Designing a minibinder for an Hcy-binding domain-containing protein

An exposed strand edge poses a mixed chemical problem: its backbone needs hydrogen-bond partners, while the nonpolar side chains around it need cover from water. The target here, an Hcy-binding domain-containing protein from Eumetazoa, offers such an edge, flanked by helices, to a 67-residue minibinder. Nothing has been tested at the bench, and all structures and effects on binding are computed predictions.

Target sequence: RTVFVNLPSCFLQGILERLDAGEIVIGDGGFVFALEKRGYVKAGPWTPEATVEHPEAVRQLHREFLRAGANVLQTFTFYASEDKLENRGNYVAEKISCHKVNEAACDIAREVANEGDALVAGGVSQTPSYLSCKDKTEVKAAFRKQLEVFMKKNVDFLIAEYFEHVEEAVWAVEVLKESGKPVAATMCIGPEGDMHGVSPGQCAVQLVKAGKNLFYWAL

Starting binder: GPSYEIVIRFKDDDSDEDIERKARIIEDKVDEFGEEQGRWIKRLAEETGEDEEELRRRHRMPLTILL

Predicted structure:
Amino acid sequence: RTVFVNLPSCFLQGILERLDAGEIVIGDGGFVFALEKRGYVKAGPWTPEATVEHPEAVRQLHREFLRAGANVLQTFTFYASEDKLENRGNYVAEKISCHKVNEAACDIAREVANEGDALVAGGVSQTPSYLSCKDKTEVKAAFRKQLEVFMKKNVDFLIAEYFEHVEEAVWAVEVLKESGKPVAATMCIGPEGDMHGVSPGQCAVQLVKAGKNLFYWAL
Amino acid sequence: GPSYEIVIRFKDDDSDEDIERKARIIEDKVDEFGEEQGRWIKRLAEETGEDEEELRRRHRMPLTILL
Repeated sequence: RTVFVNLPSCFLQGILERLDAGEIVIGDGGFVFALEKRGYVKAGPWTPEATVEHPEAVRQLHREFLRAGANVLQTFTFYASEDKLENRGNYVAEKISCHKVNEAACDIAREVANEGDALVAGGVSQTPSYLSCKDKTEVKAAFRKQLEVFMKKNVDFLIAEYFEHVEEAVWAVEVLKESGKPVAATMCIGPEGDMHGVSPGQCAVQLVKAGKNLFYWAL
Repeated sequence: GPSYEIVIRFKDDDSDEDIERKARIIEDKVDEFGEEQGRWIKRLAEETGEDEEELRRRHRMPLTILL
């Protein structure tokens, strides 16, 4: 049974509606995630293809976040772009394709989210293609391949997660905003700004402009 | 040690002035947390013998923007 004592049923609202209503929304990547993610991401065995190879482990992790009070479950799609999966050598197997990994991640996140009141966020992350060739069209195409799956699975909102370069994050936001779904962006940033020296405030301005420009054009 | 996260929401109806105001808040908070983190990192480096630059890299702040 849910803890929505002051809500009139099991009706779940989207991320923007919850925030406008003054609800506290707890991410699986909030302050708990910051402490666990650094050890977790660097633990080695947690790669996105694990969603296909070891679905019970991914499911259990989502359940752990839900039990800890998370209202958002992020799909386990960090580093699940096509080019990143090719670098791992698992991409050529039919069962571990980019589509299959992202589909499985969405299905498991939704399964667990339905056990509580959590929203599902479809996530993208920085790509090898940005670092190697910086081709805007190629990098955006990689994000679009993941977005197609998130749209098919009807995730509740989208996140461009933990970018070190605001230029790439802007390209990700531009793609994700094509969906019409709410978009969050996060950066790994210090006082000196992103990895190209763009200040923290200017990073935010660029990301906001990317969201507004794409939203306006899509109308 | 201290861990910092800045979460800022930008609404579709935010004016250019609202956007600039929030950008200044981000800059001010990053500077404030950076100074406190710098003092903590110096103290930690002295206590542990670890390199300050490695500790600084390990403790970078996430910036979350909801569009």

At the start, the binder's second strand pairs with the target through backbone hydrogen bonds, from M61, L63, I65 and the terminal L67 to target I189, M187, A185 and V183, respectively. The binder's first helix lies against target P200, G201 and V208, and R9 in its first strand forms a salt bridge with target D20. Each trial is compared with the baseline, the best design up to that point.

Trial 1. The verdict on I8M/K11P is improved predicted binding. Binder position 8, in the first strand, has no lasting target contact, and loop position 11 only grazes target K212 before and after. Elsewhere, binder M61 settles against target I189 and binder T64 trades packing for a hydrogen bond with target T186, so the benefit may be indirect. Both replacements enter the baseline.

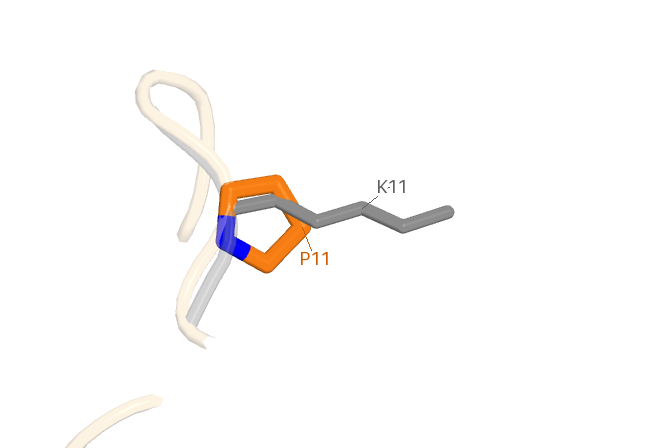
Close-up of K11P, with the old side chain gray and the new one orange; target residues, otherwise blue, are too distant to be drawn. These views use one predicted model apiece and draw its polar contacts as dashes; some don't hold up in repeat predictions, and the text doesn't count them.

Trial 2. In simulations of the complex, I26M/E27L is predicted to bind far less favorably than the baseline. Both original residues, in the first helix, rest on target P200, and binder E27 also hydrogen-bonds to target S199 and the G201 backbone. The variant has no reliable placement. Leucine's inability to make those bonds is a plausible cause, although I26M may contribute.

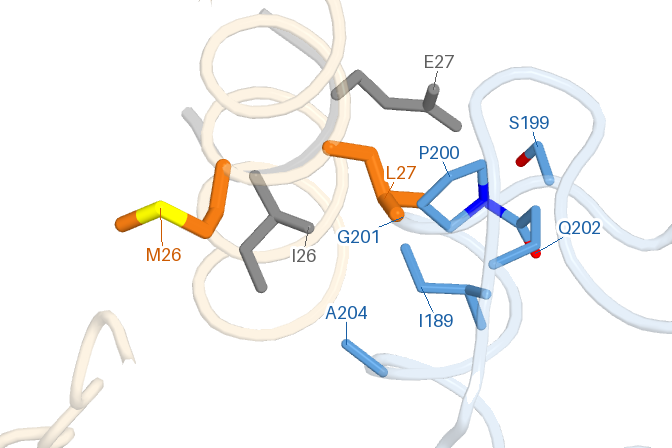
I26M/E27L laid onto the earlier design's pose, near target I189, S199, P200 and G201.

Trial 3. P62Y/I65F is classified as neutral for predicted affinity and is not kept. In the second strand, Y62 reaches target Y162, and F65 adds target L207 to the existing A204 contact. Binder R60 gains a salt bridge to target E164 but gives up hydrogen bonds to the target backbone, so gains and losses may cancel.

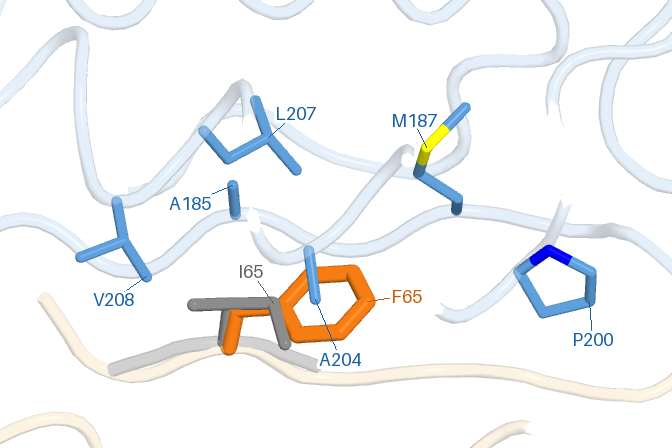
I65F beside target A185, A204, L207 and V208.

Trial 4. For D14L/A23S, the computed verdict is reduced binding. Binder loop position 14 keeps its backbone hydrogen bond to target K212, and helix position 23 still lies against target G201. These unchanged contacts do not explain the decline.

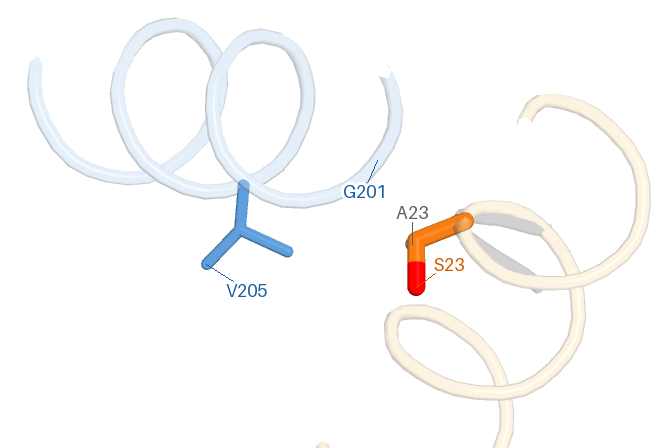
A23S beside target G201 and V205.

Trial 5. In complex with the target, R60P/I65L is predicted to bind less favorably than the baseline. Binder L65 adds contact with target L207, but P60, in the loop before the second strand, keeps only its packing against target C188, losing arginine's I189 contact and hydrogen bonds to the C188 and G193 backbone. Binder M61 also stops pairing with target I189, which suggests that proline distorts the start of the strand.

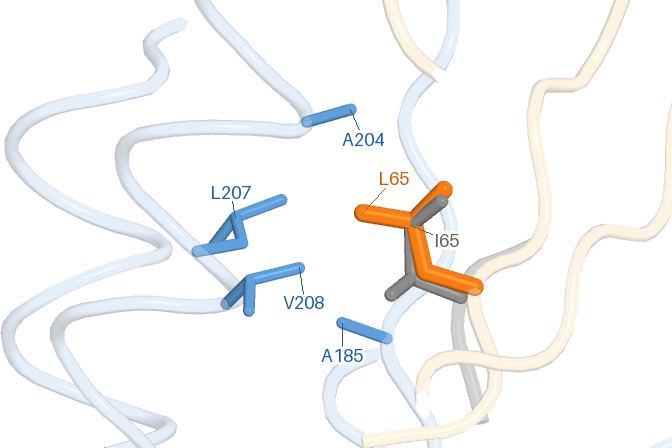
I65L among target A185, A204, L207 and V208.

Trial 6. L66Y is classified as strongly affinity-enhancing in the predictions. In the baseline, this second-strand leucine touches only target A184, whereas tyrosine also reaches target I15, L16, L19 and F157. The larger aromatic side chain probably covers a nonpolar patch that leucine leaves partly open. Made alone, the replacement can be credited with the gain, and it joins the baseline.

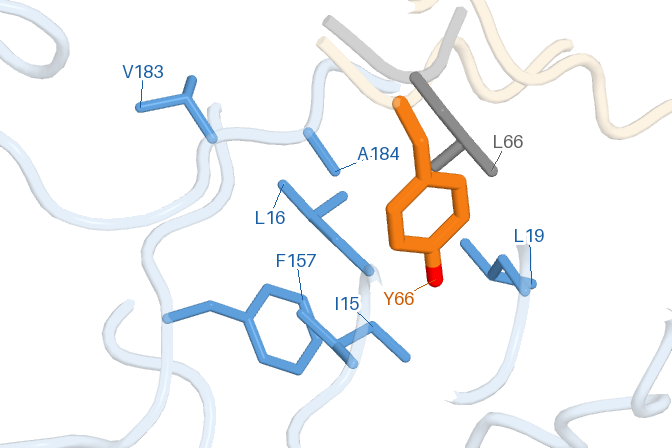
L66Y with target I15, L16, L19, F157 and A184.

Trial 7. The verdict on L67S is greatly reduced predicted binding. The binder's terminal leucine nestles among target V173, V183 and V208 and pairs with the V183 backbone. Serine instead hydrogen-bonds to the backbone of target L214 and F215, and the binder shifts position. A small polar residue appears unable to replace this hydrophobic anchor.

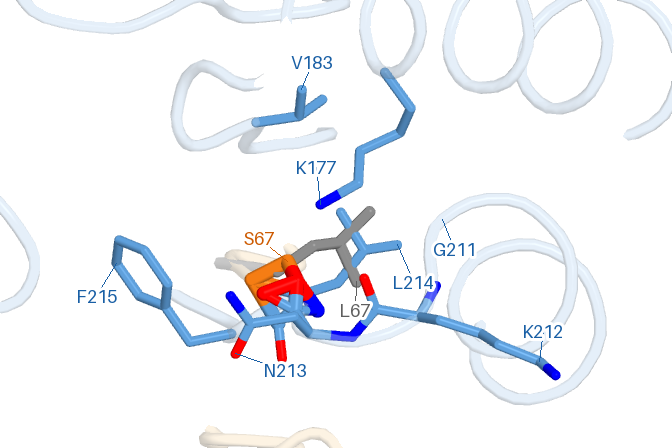
L67S with target V183, K212, L214 and F215.

Trial 8. In the modelled complex, I25W binds about as favorably as the baseline. Neither isoleucine nor tryptophan at this first-helix position makes a persistent target contact, so the added bulk seems to have nothing to act on. The baseline stands.

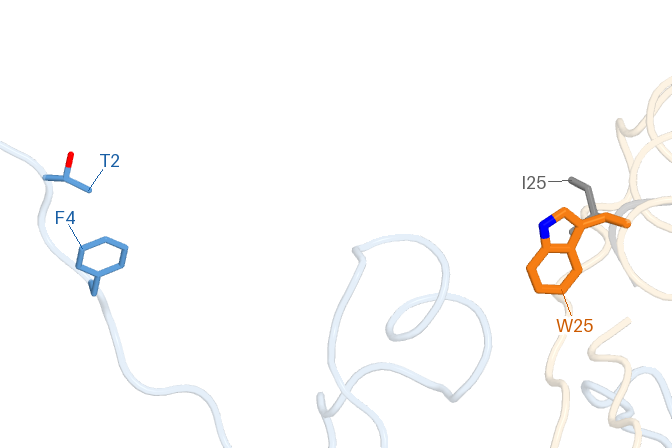
I25W with target T2 and F4.

Trial 9. R57H/P62R is classed as enhancing predicted affinity. In the binder's second helix, H57 meets target M195, where arginine had no stable contact. In the second strand, R62 lies against target Y162 and T186, which proline only brushed. Binder R60 also gains a salt bridge to target E164. Broader coverage may explain the gain, but neither replacement is isolated, and both are carried forward.

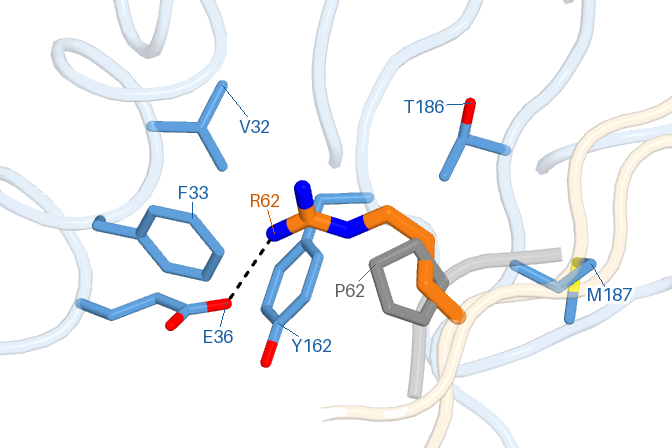
P62R with target F33, E36, Y162 and T186.

Trial 10. The computed verdict on I65V is essentially unchanged binding. Valine preserves the backbone pairing with target A185 and the contact with A204, and also touches target L207. Both side chains are nonpolar, beta-branched and suited to a strand, which may make them interchangeable here. The baseline keeps I65.

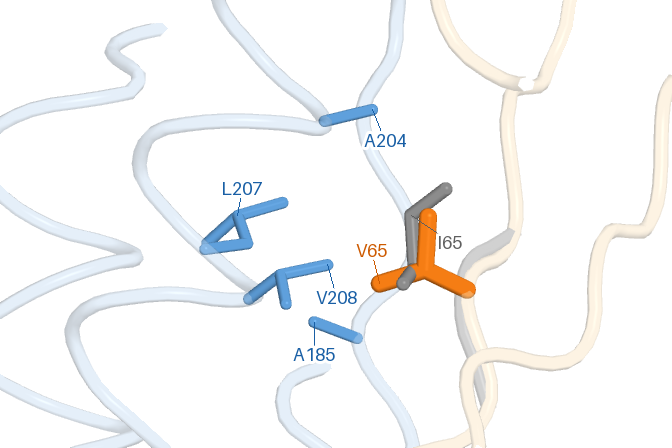
I65V among target A185, A204, L207 and V208.

Trial 11. From simulations, E27Q is expected to bind about as well as the baseline. Glutamine loses the hydrogen bond to target S199 and the packing against G201, but still touches target P200 and hydrogen-bonds to the G201 backbone. The charge therefore seems dispensable when a polar group still meets the start of this target helix. The baseline keeps E27.

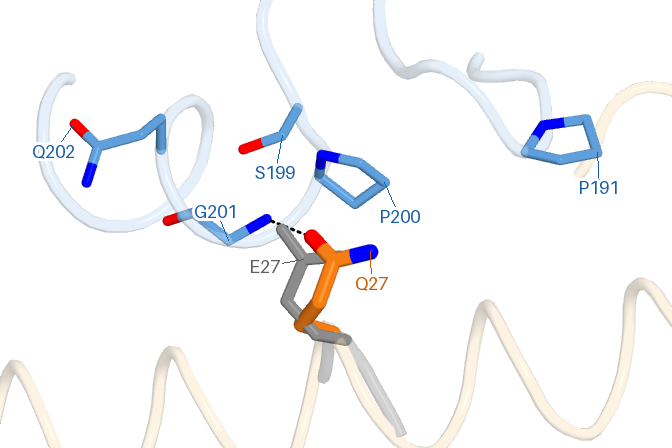
E27Q near target S199, P200, G201 and Q202.

Trial 12. V30E/I65W is classified as sharply reducing predicted affinity. In the baseline, V30 in the first helix touches target P200 and I65 touches target A204, but the variant cannot be placed with confidence. A charge against the proline ring or crowding by tryptophan could be responsible, and the trial does not separate them.

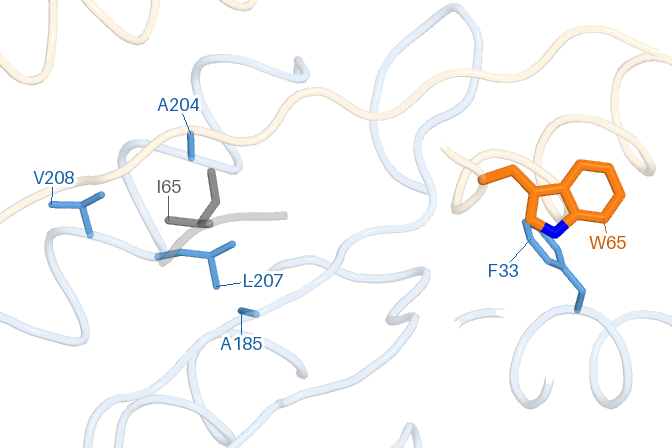
I65W laid onto the earlier design's pose, near target A185, A204, L207 and V208.

Trial 13. For R60L, the verdict is reduced binding in the model. Leucine retains the packing against target C188 and I189 but loses the contact and salt bridge with target E164, while binder H57 parts from target M195. Nonpolar contact alone apparently cannot stand in for arginine's reach and charge.

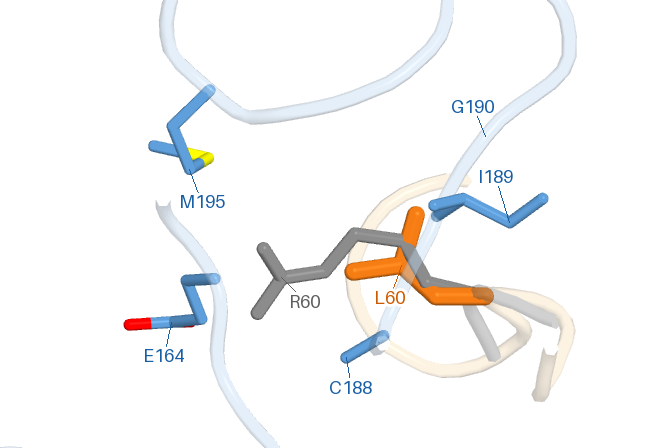
R60L with target E164, C188, I189 and M195.

Trial 14. In the modelled complex, F10V/L63W binds far less favorably than the baseline. Binder position 10, in the first strand, leaves target V208 for K212 and N213. In the second strand, W63 keeps its pairing with target M187 and adds contacts there, but the binder shifts, and its first helix loses contacts with target P200, G201 and V208. Either change in size could have unseated it.

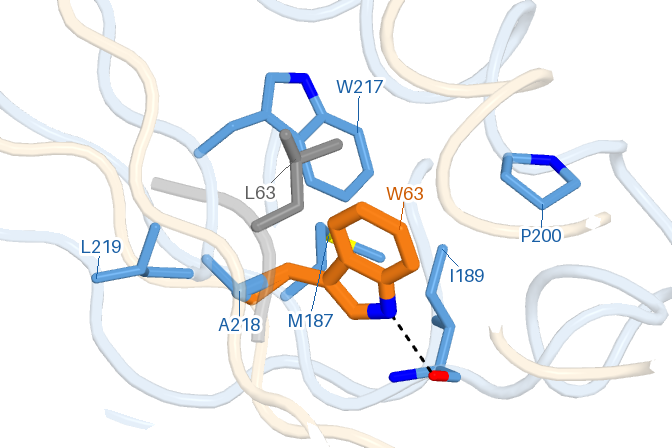
L63W with target M187, I189, P200 and W217.

Trial 15. The predicted classification of E27L/R60M is strongly affinity-reducing. No dependable arrangement of the complex emerges. The new side chains cannot reproduce binder E27's hydrogen bonds to target S199 and G201 or binder R60's salt bridge to target E164, so both losses may matter.

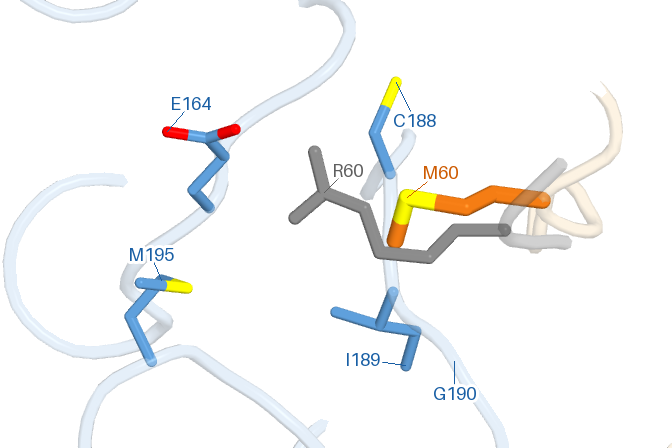
R60M with target E164, C188, I189 and M195.

Trial 16. The verdict on R9Y/I19V is roughly unchanged predicted binding. Binder Y9 exchanges the salt bridge with target D20 for a hydrogen bond and adds contact with target L19, while binder Y66 loses target L16. In the first helix, V19 touches target V208 as isoleucine did. The exchanges appear to balance, and neither replacement is kept.

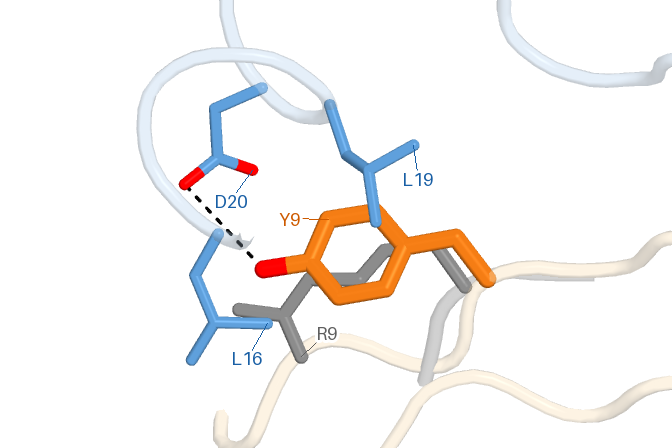
R9Y beside target L16, L19 and D20.

The best design overall carries I8M/K11P/R57H/P62R/L66Y. It is predicted to bind far better than the starting design, and its interface is modelled with confidence.

Final binder: GPSYEIVMRFPDDDSDEDIERKARIIEDKVDEFGEEQGRWIKRLAEETGEDEEELRHRHRMRLTIYL

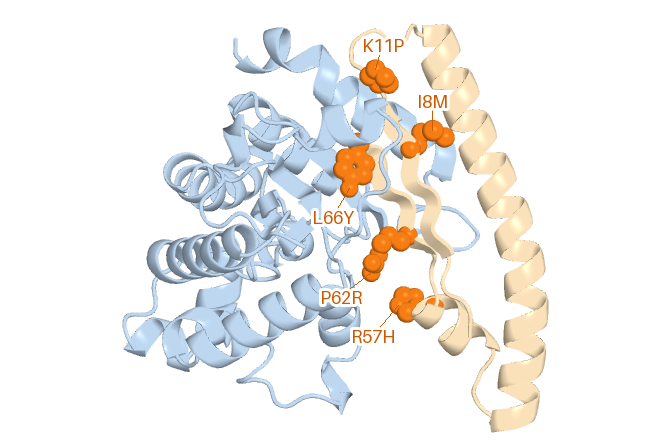
The whole final complex, with the target pale blue, the binder pale orange and side chains that differ from the start as orange spheres.

The predictions favor a binder whose residues 61 to 67 pair with the target's strand edge and cover the nonpolar surface beside it. The clearest preferences are tyrosine at 66, reaching target I15, L16 and L19, a hydrophobic anchor such as leucine at 67, and arginine at 60, facing target E164. Binder H57 and R62 are favored as a pair, as are M8 and P11. Binder position 27 appears to need a hydrogen-bonding side chain, glutamate or glutamine, for the target G201 backbone. Binder position 65 accepts isoleucine or valine, and phenylalanine at least alongside P62Y.

The predictions disfavor serine at binder position 67 and leucine at 60. On the weaker evidence of paired replacements, they also argue against leucine at 27 and proline at 60, and for keeping F10 and a nonpolar residue at 30 while avoiding tryptophan at 63 or 65.